The target is Cas2, a CRISPR-associated endoribonuclease from Bacillota. The site is a face of beta strands, a short helix and a long loop near the target's C-terminus, approached by helices 1 and 3 of an 89-residue minibinder.

Target sequence: MGLYFNLSEEEREFAKQKTMFCLIIYDIRSNKRRLKLSKLLEGYGVRVQKSCFEVDLSRNDYQSLLKDIEGFYKADEEDSIIVYVTTKEEVTSFSPYHSAEKLDDILFF

Starting binder: SRPPTKEEREEQAEIARDIHIIIIMWWQIIRAQLADSSPKNKKKLRKEVRKLLKEIKRLLKMKYITKRSRQILKVLRKALKELYEDLLQ

All structures and outcomes here are computed predictions, with no experimental check. Each candidate is compared with the incumbent, the best design so far. Swapped residues belong to the binder, and the partners they contact belong to the target.

## Candidate 1

Gln71, on helix 3, rests against Phe108. What is the expected effect of p.Gln71Asn on binding?

Prediction: Essentially none, so the incumbent stays. Asn71 still reaches Phe108, suggesting that the shorter amide suffices.

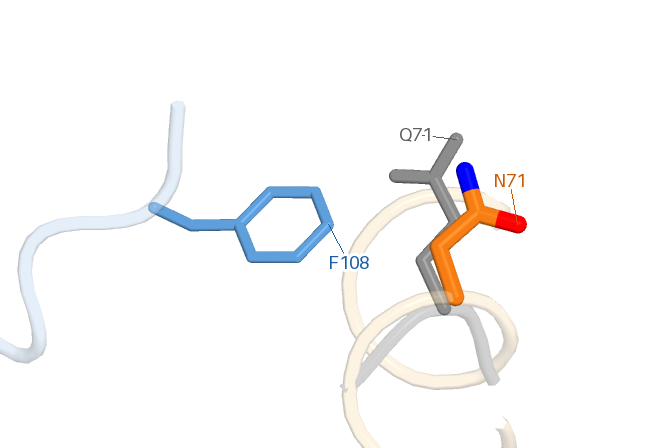
p.Gln71Asn beside Phe108, with the old side chain gray, the new one orange and target residues blue, as in all close-ups. Here and below, any dashes link polar atoms that lie close in one sampled model; the discussion ignores those that don't recur across predictions.

## Candidate 2

His20, on helix 1, hydrogen-bonds to Tyr84 and Asp105 and touches His98, Ala100 and Ile106. What does p.His20Phe do to the strength of the complex?

Prediction: It weakens it greatly, and no reliable pose emerges. Phenylalanine keeps a ring but lacks histidine's nitrogens, probably leaving polar partners unsatisfied.

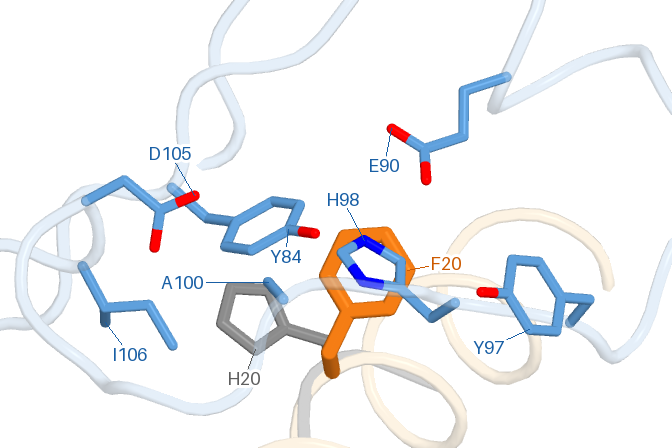
p.His20Phe overlaid on the incumbent's pose, near Tyr84 and Asp105.

## Candidate 3

Arg31 on helix 1 forms a salt bridge with Glu54, while Val75 on helix 3 contacts Asp27 and Ile82. Can p.Arg31Lys + p.Val75Lys be regarded as beneficial for engaging the target?

Prediction: No, it is highly detrimental, with no dependable pose. The first swap preserves charge, so a long, charged lysine beside Ile82 is the likelier culprit, though neither swap is tested alone.

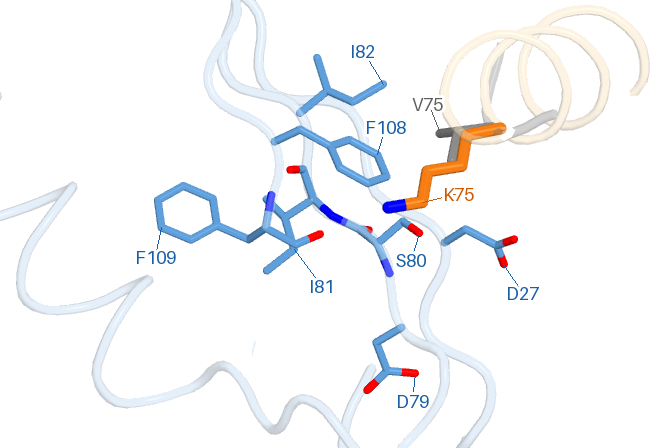
p.Val75Lys overlaid on the incumbent's pose, near Asp27, Ile82 and Phe108.

## Candidate 4

Ala79, on helix 3, only grazes Ile25. What happens to binding with p.Ala79Tyr?

Prediction: It gets weaker. Tyr79 reaches Ile25, Tyr26, Asp27 and Ser51 and hydrogen-bonds to Tyr26's backbone, but binder Trp26 loses Cys52. The bulky ring may disturb neighbouring packing despite its added contacts.

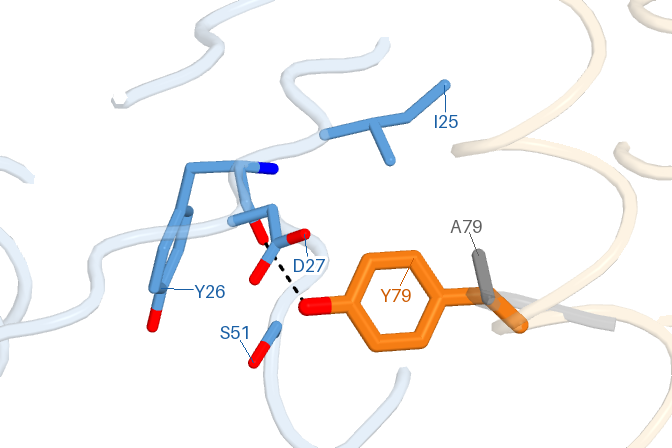
p.Ala79Tyr among target Ile25, Tyr26, Asp27 and Ser51.

## Candidate 5

Ile23 on helix 1 leans on Tyr84, and Ile72 on helix 3 meets Ile82 and Phe108. Would you expect p.Ile23Lys + p.Ile72Val to destabilise the complex?

Prediction: Yes, severely, and the binder cannot be placed with confidence. Adding charge to a hydrophobic patch and trimming its packing could both contribute.

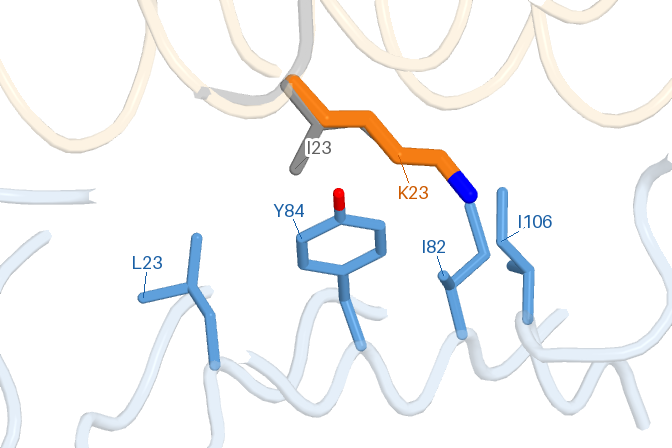
p.Ile23Lys overlaid on the incumbent's pose, near Leu23, Ile82, Tyr84 and Ile106.

## Candidate 6

His20 bonds to Tyr84 and Asp105, and Glu82 on helix 3 lies against Lys50. Does p.His20Arg + p.Glu82Thr enhance binding?

Prediction: No, it reduces binding. Arg20 forms a salt bridge with Asp105 and bonds to Lys102's backbone, but leaves Tyr84, His98 and Ile106. Thr82 still touches Lys50. Arginine may fit histidine's niche poorly, although losing the acid near Lys50 could also matter.

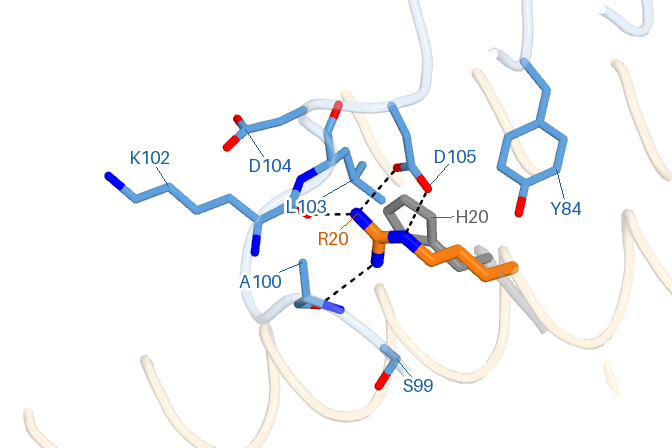
p.His20Arg near Tyr84, Lys102 and Asp105.

## Candidate 7

Arg17 on helix 1 touches Ser99, while Lys81 on helix 3 has no lasting partner. How is p.Arg17Glu + p.Lys81Arg expected to affect binding?

Prediction: It should diminish binding. Glu17 shifts to Tyr97 and Ala100, and Arg81 stays unengaged. Reversing the charge near target Glu101 is a plausible, unisolated cause.

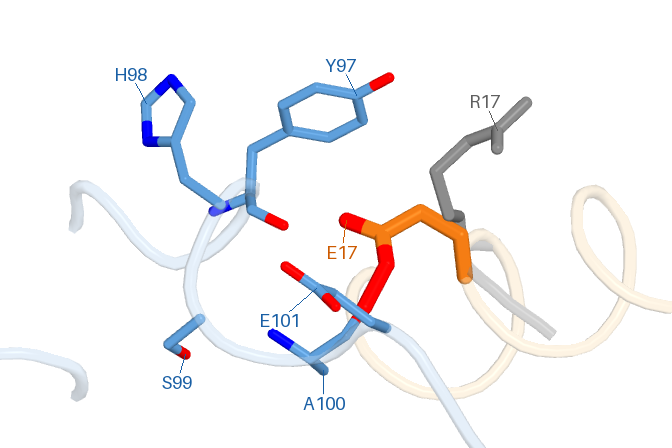
p.Arg17Glu beside the target loop from Tyr97 to Glu101.

## Candidate 8

Ala16, on helix 1, nestles against Glu101, Lys102 and Leu103. What does p.Ala16Val do to the strength of the complex?

Prediction: Nothing notable, and the incumbent stays. Val16 keeps only Leu103, so the loop apparently tolerates a little extra bulk without rewarding it.

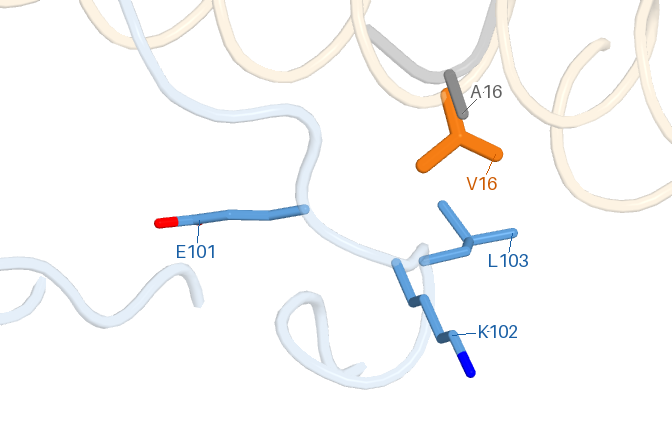
p.Ala16Val beside Glu101, Lys102 and Leu103.

## Candidate 9

On helix 1, Ile19 contacts Leu103 and Ile21 has no regular partner. Is p.Ile19Ser + p.Ile21Pro beneficial for engaging the target?

Prediction: No, it is very harmful, and no trustworthy pose is found. Proline may distort the helix next to binder His20, while serine offers Leu103 little hydrophobic surface. Their shares cannot be separated.

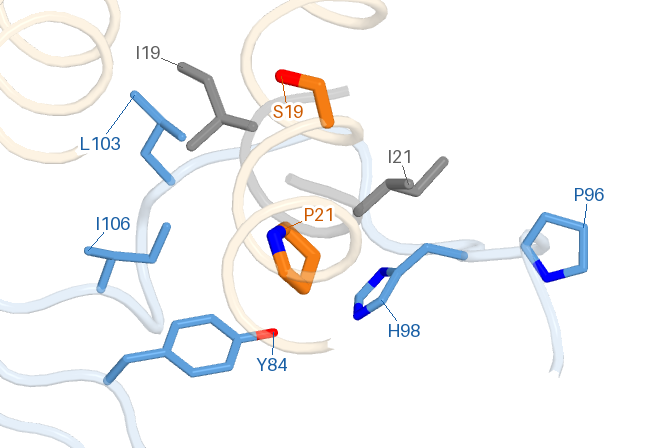
p.Ile19Ser + p.Ile21Pro overlaid on the incumbent's pose, near Pro96, His98 and Leu103.

## Candidate 10

On helix 1, Ile23 touches Tyr84, and Gln28 hydrogen-bonds to the backbone of Val91 and Ser93. What happens to binding with p.Ile23Val + p.Gln28Met?

Prediction: It gets much weaker. Val23 retains Tyr84, but Met28 merely brushes Val91. Losing the amide's backbone bonds seems the likelier cause, though the smaller valine may contribute.

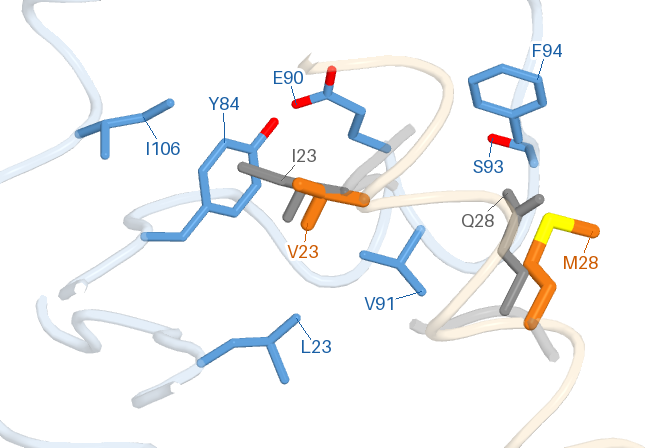
p.Ile23Val + p.Gln28Met near Tyr84, Val91 and Ser93.

## Candidate 11

Lys78, on helix 3, lies against Asp27 and forms a salt bridge with it. Would you expect p.Lys78His to destabilise the complex?

Prediction: No, the complex is likely stabilised, and this candidate becomes the incumbent. His78 touches Asp27 without the salt bridge. Binder Arg17 gains His98 and binder Ile21 gains Tyr97, while binder His20 loses its Tyr84 hydrogen bond. The binder may settle differently, but the local contacts do not explain the gain.

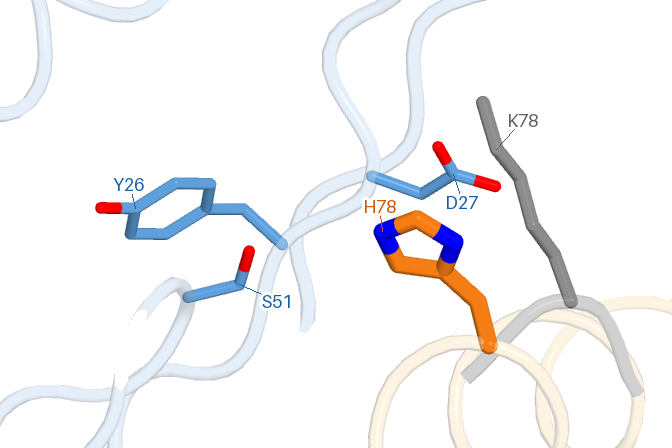
p.Lys78His beside target Tyr26, Asp27 and Ser51.

## Candidate 12

His20 now bonds to Asp105 and touches Tyr84 and Ala100, while Glu55 on helix 2 makes no stable contact. Does p.His20Asp + p.Glu55Leu enhance binding?

Prediction: No, it reduces binding sharply. Asp20 bonds to Tyr84 but loses Asp105 and sits near Glu90, and binder Ala13 and Ala16 lose their hold on Glu101. Leu55 remains unengaged. Charge repulsion at position 20 is the probable, though unisolated, cause.

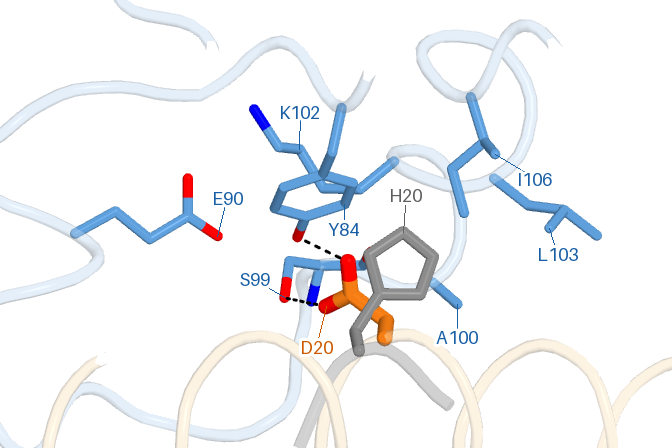
p.His20Asp near Tyr84, Glu90 and Lys102.

## Candidate 13

Ile22 on helix 1 has no consistent partner, and Arg68 on helix 3 hydrogen-bonds to the backbone of Leu103 and Ile106. What effect on binding is expected from p.Ile22Tyr + p.Arg68Ile?

Prediction: Little or none, so the incumbent stays. Tyr22 finds no partner, and Ile68 trades the hydrogen bonds for contact with Phe108. Those bonds appear dispensable.

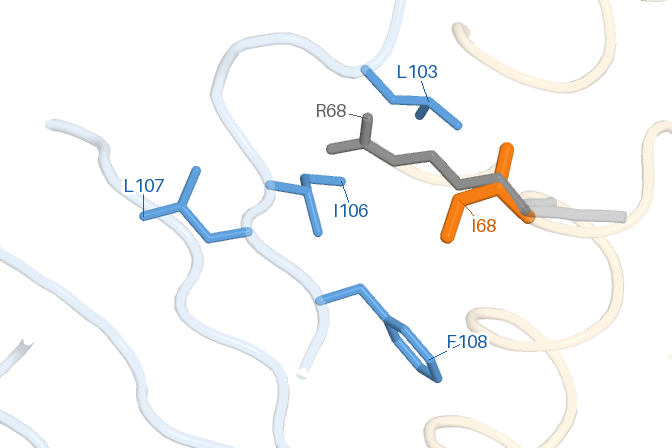
p.Arg68Ile near Leu103, Ile106 and Phe108.

## Candidate 14

Trp27 on helix 1 contacts Leu23, Val91 and Thr92 and hydrogen-bonds to Glu54, while Gln71 touches Phe108. What does p.Trp27Tyr + p.Gln71Asn do to the strength of the complex?

Prediction: It strengthens it, and both swaps join the incumbent. Tyr27 keeps Leu23, Val91 and the Glu54 bond, and Asn71 keeps Phe108. Binder Arg17 gains Glu101, while binder Arg31 loses its Glu54 salt bridge. Since p.Gln71Asn alone was neutral in the starting design, a better fit of the smaller aromatic ring is the likelier explanation.

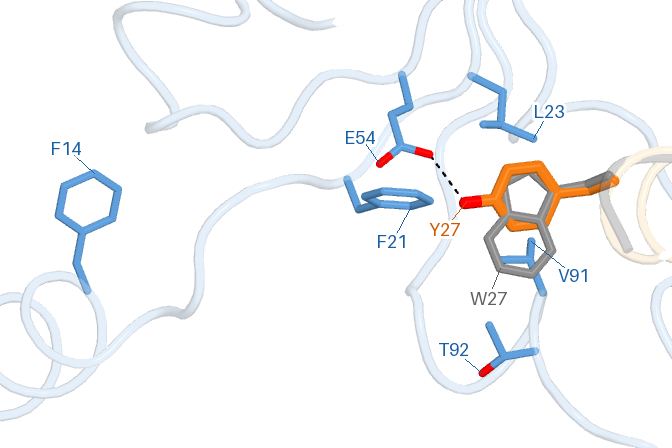
p.Trp27Tyr near Leu23, Glu54 and Val91.

## Candidate 15

Val75 now sits among Ile25, Tyr26, Ile82 and Phe108. Can p.Val75Arg be considered beneficial for engagement?

Prediction: No, it is strongly detrimental, leaving no credible pose. This hydrophobic pocket probably cannot house a long, charged side chain, which also fits the earlier lysine candidate.

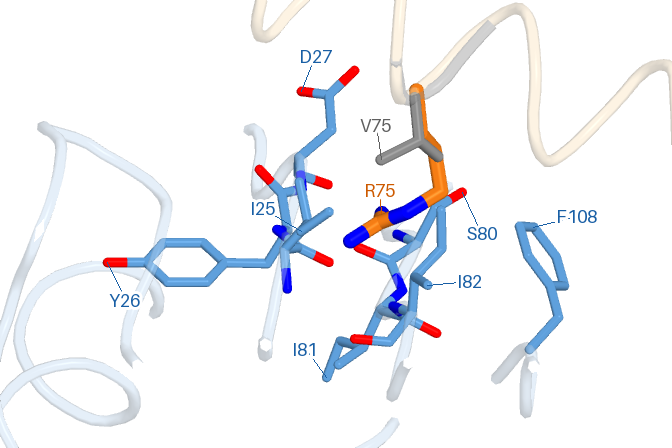
p.Val75Arg overlaid on the incumbent's pose, near target Ile25, Tyr26, Ile82 and Phe108.

## Candidate 16

Arg68 touches Leu103 and bonds to the backbone there and at Ile106. What happens to binding with p.Arg68Gln?

Prediction: It is roughly unchanged, and the incumbent stays. Gln68 keeps the Leu103 contact without either bond, again suggesting that this position is permissive.

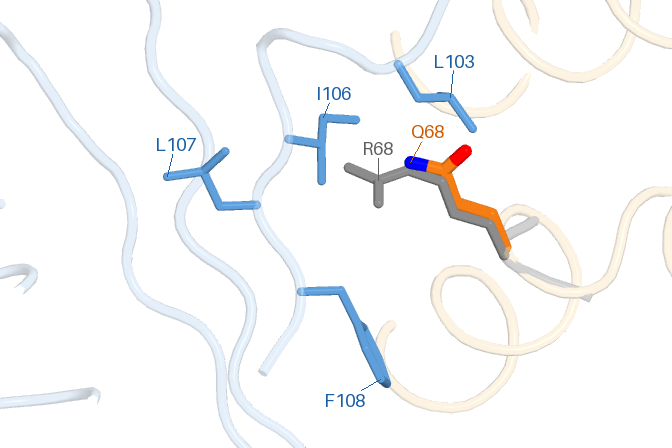
p.Arg68Gln near Leu103 and Ile106.

## Candidate 17

Ile30, on helix 1, rests on Val48 and Gln49. Would you expect p.Ile30Val to destabilise the complex?

Prediction: No, stability likely stays the same, as does the incumbent. Val30 keeps Val48, and binder Trp26 picks up Gln49, perhaps compensating for the missing methyl group.

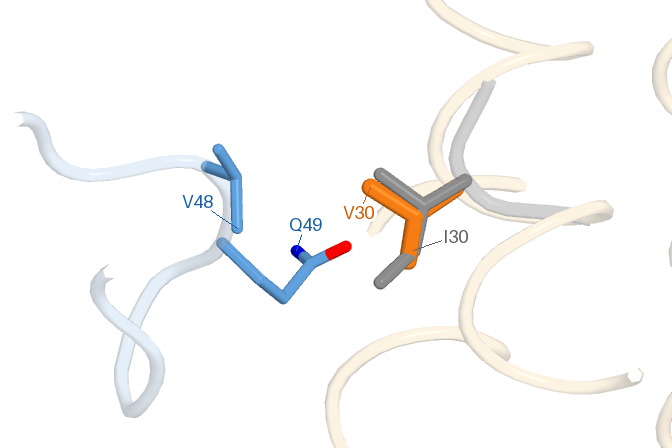
p.Ile30Val beside Val48 and Gln49.

## Candidate 18

His20 bonds to Asp105 and fits among Tyr84, His98, Ala100 and Ile106. Does p.His20Arg alone enhance binding?

Prediction: No, it reduces binding. Arg20 forms a salt bridge with Asp105 and bonds to the backbone of Ala100 and Lys102. However, binder Ala16 loses Glu101 and Lys102, and binder Arg17 loses its backbone bond to Ala100. The longer side chain probably displaces the loop.

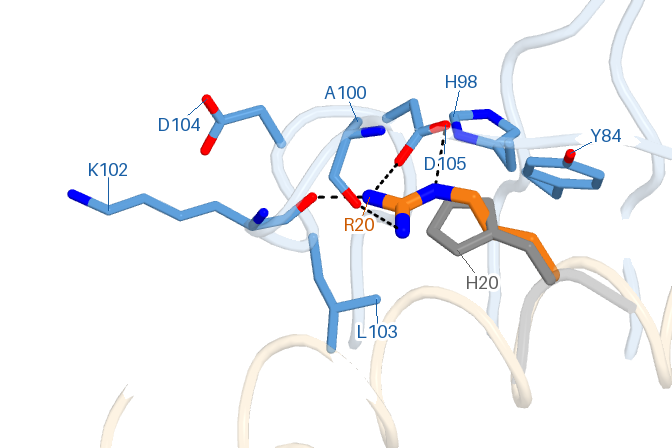
p.His20Arg near Ala100, Lys102 and Asp105.

## What the predictions favor

The best design is candidate 14, carrying p.Trp27Tyr + p.Gln71Asn + p.Lys78His. It is predicted to bind far better than the start, with a confidently modelled interface.

Final binder: SRPPTKEEREEQAEIARDIHIIIIMWYQIIRAQLADSSPKNKKKLRKEVRKLLKEIKRLLKMKYITKRSRNILKVLRHALKELYEDLLQ

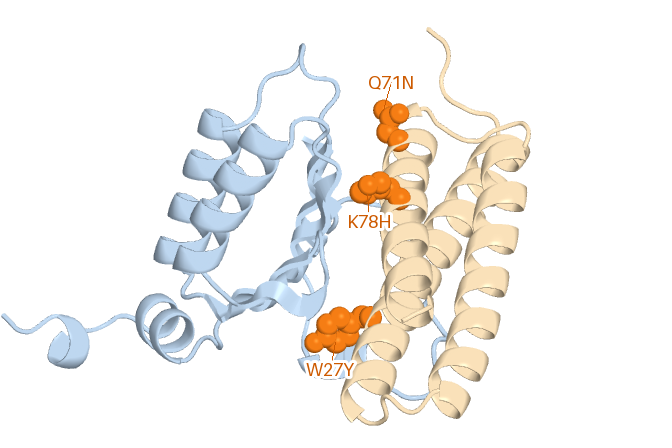
The final complex, with the target pale blue, the binder pale orange and side chains that differ from the start as orange spheres.

On binder helix 1, the predictions favor a compact, polar ring at position 20, where histidine bonds to Asp105 and outperforms every alternative tried. Position 27 suits an aromatic hydrogen-bond donor, apparently tyrosine, between Leu23, Val91 and Glu54. Paired swaps more tentatively support an amide at 28 for the Val91 and Ser93 backbone, arginine at 17 near Glu101, and hydrophobic residues at 19 and 23 against Leu103 and Tyr84.

On helix 3, they favor a compact hydrophobic residue at 75, probably isoleucine at 72, a small residue at 79, and histidine over lysine at 78. Binder positions 16, 22, 30, 68 and 71 tolerate the changes tried.

The predictions argue against charge in the hydrophobic patches, an acid at 20, bulk at 79 and, tentatively, proline within helix 1. Extra hydrogen bonds or salt bridges do not ensure better predicted binding when neighbouring contacts suffer.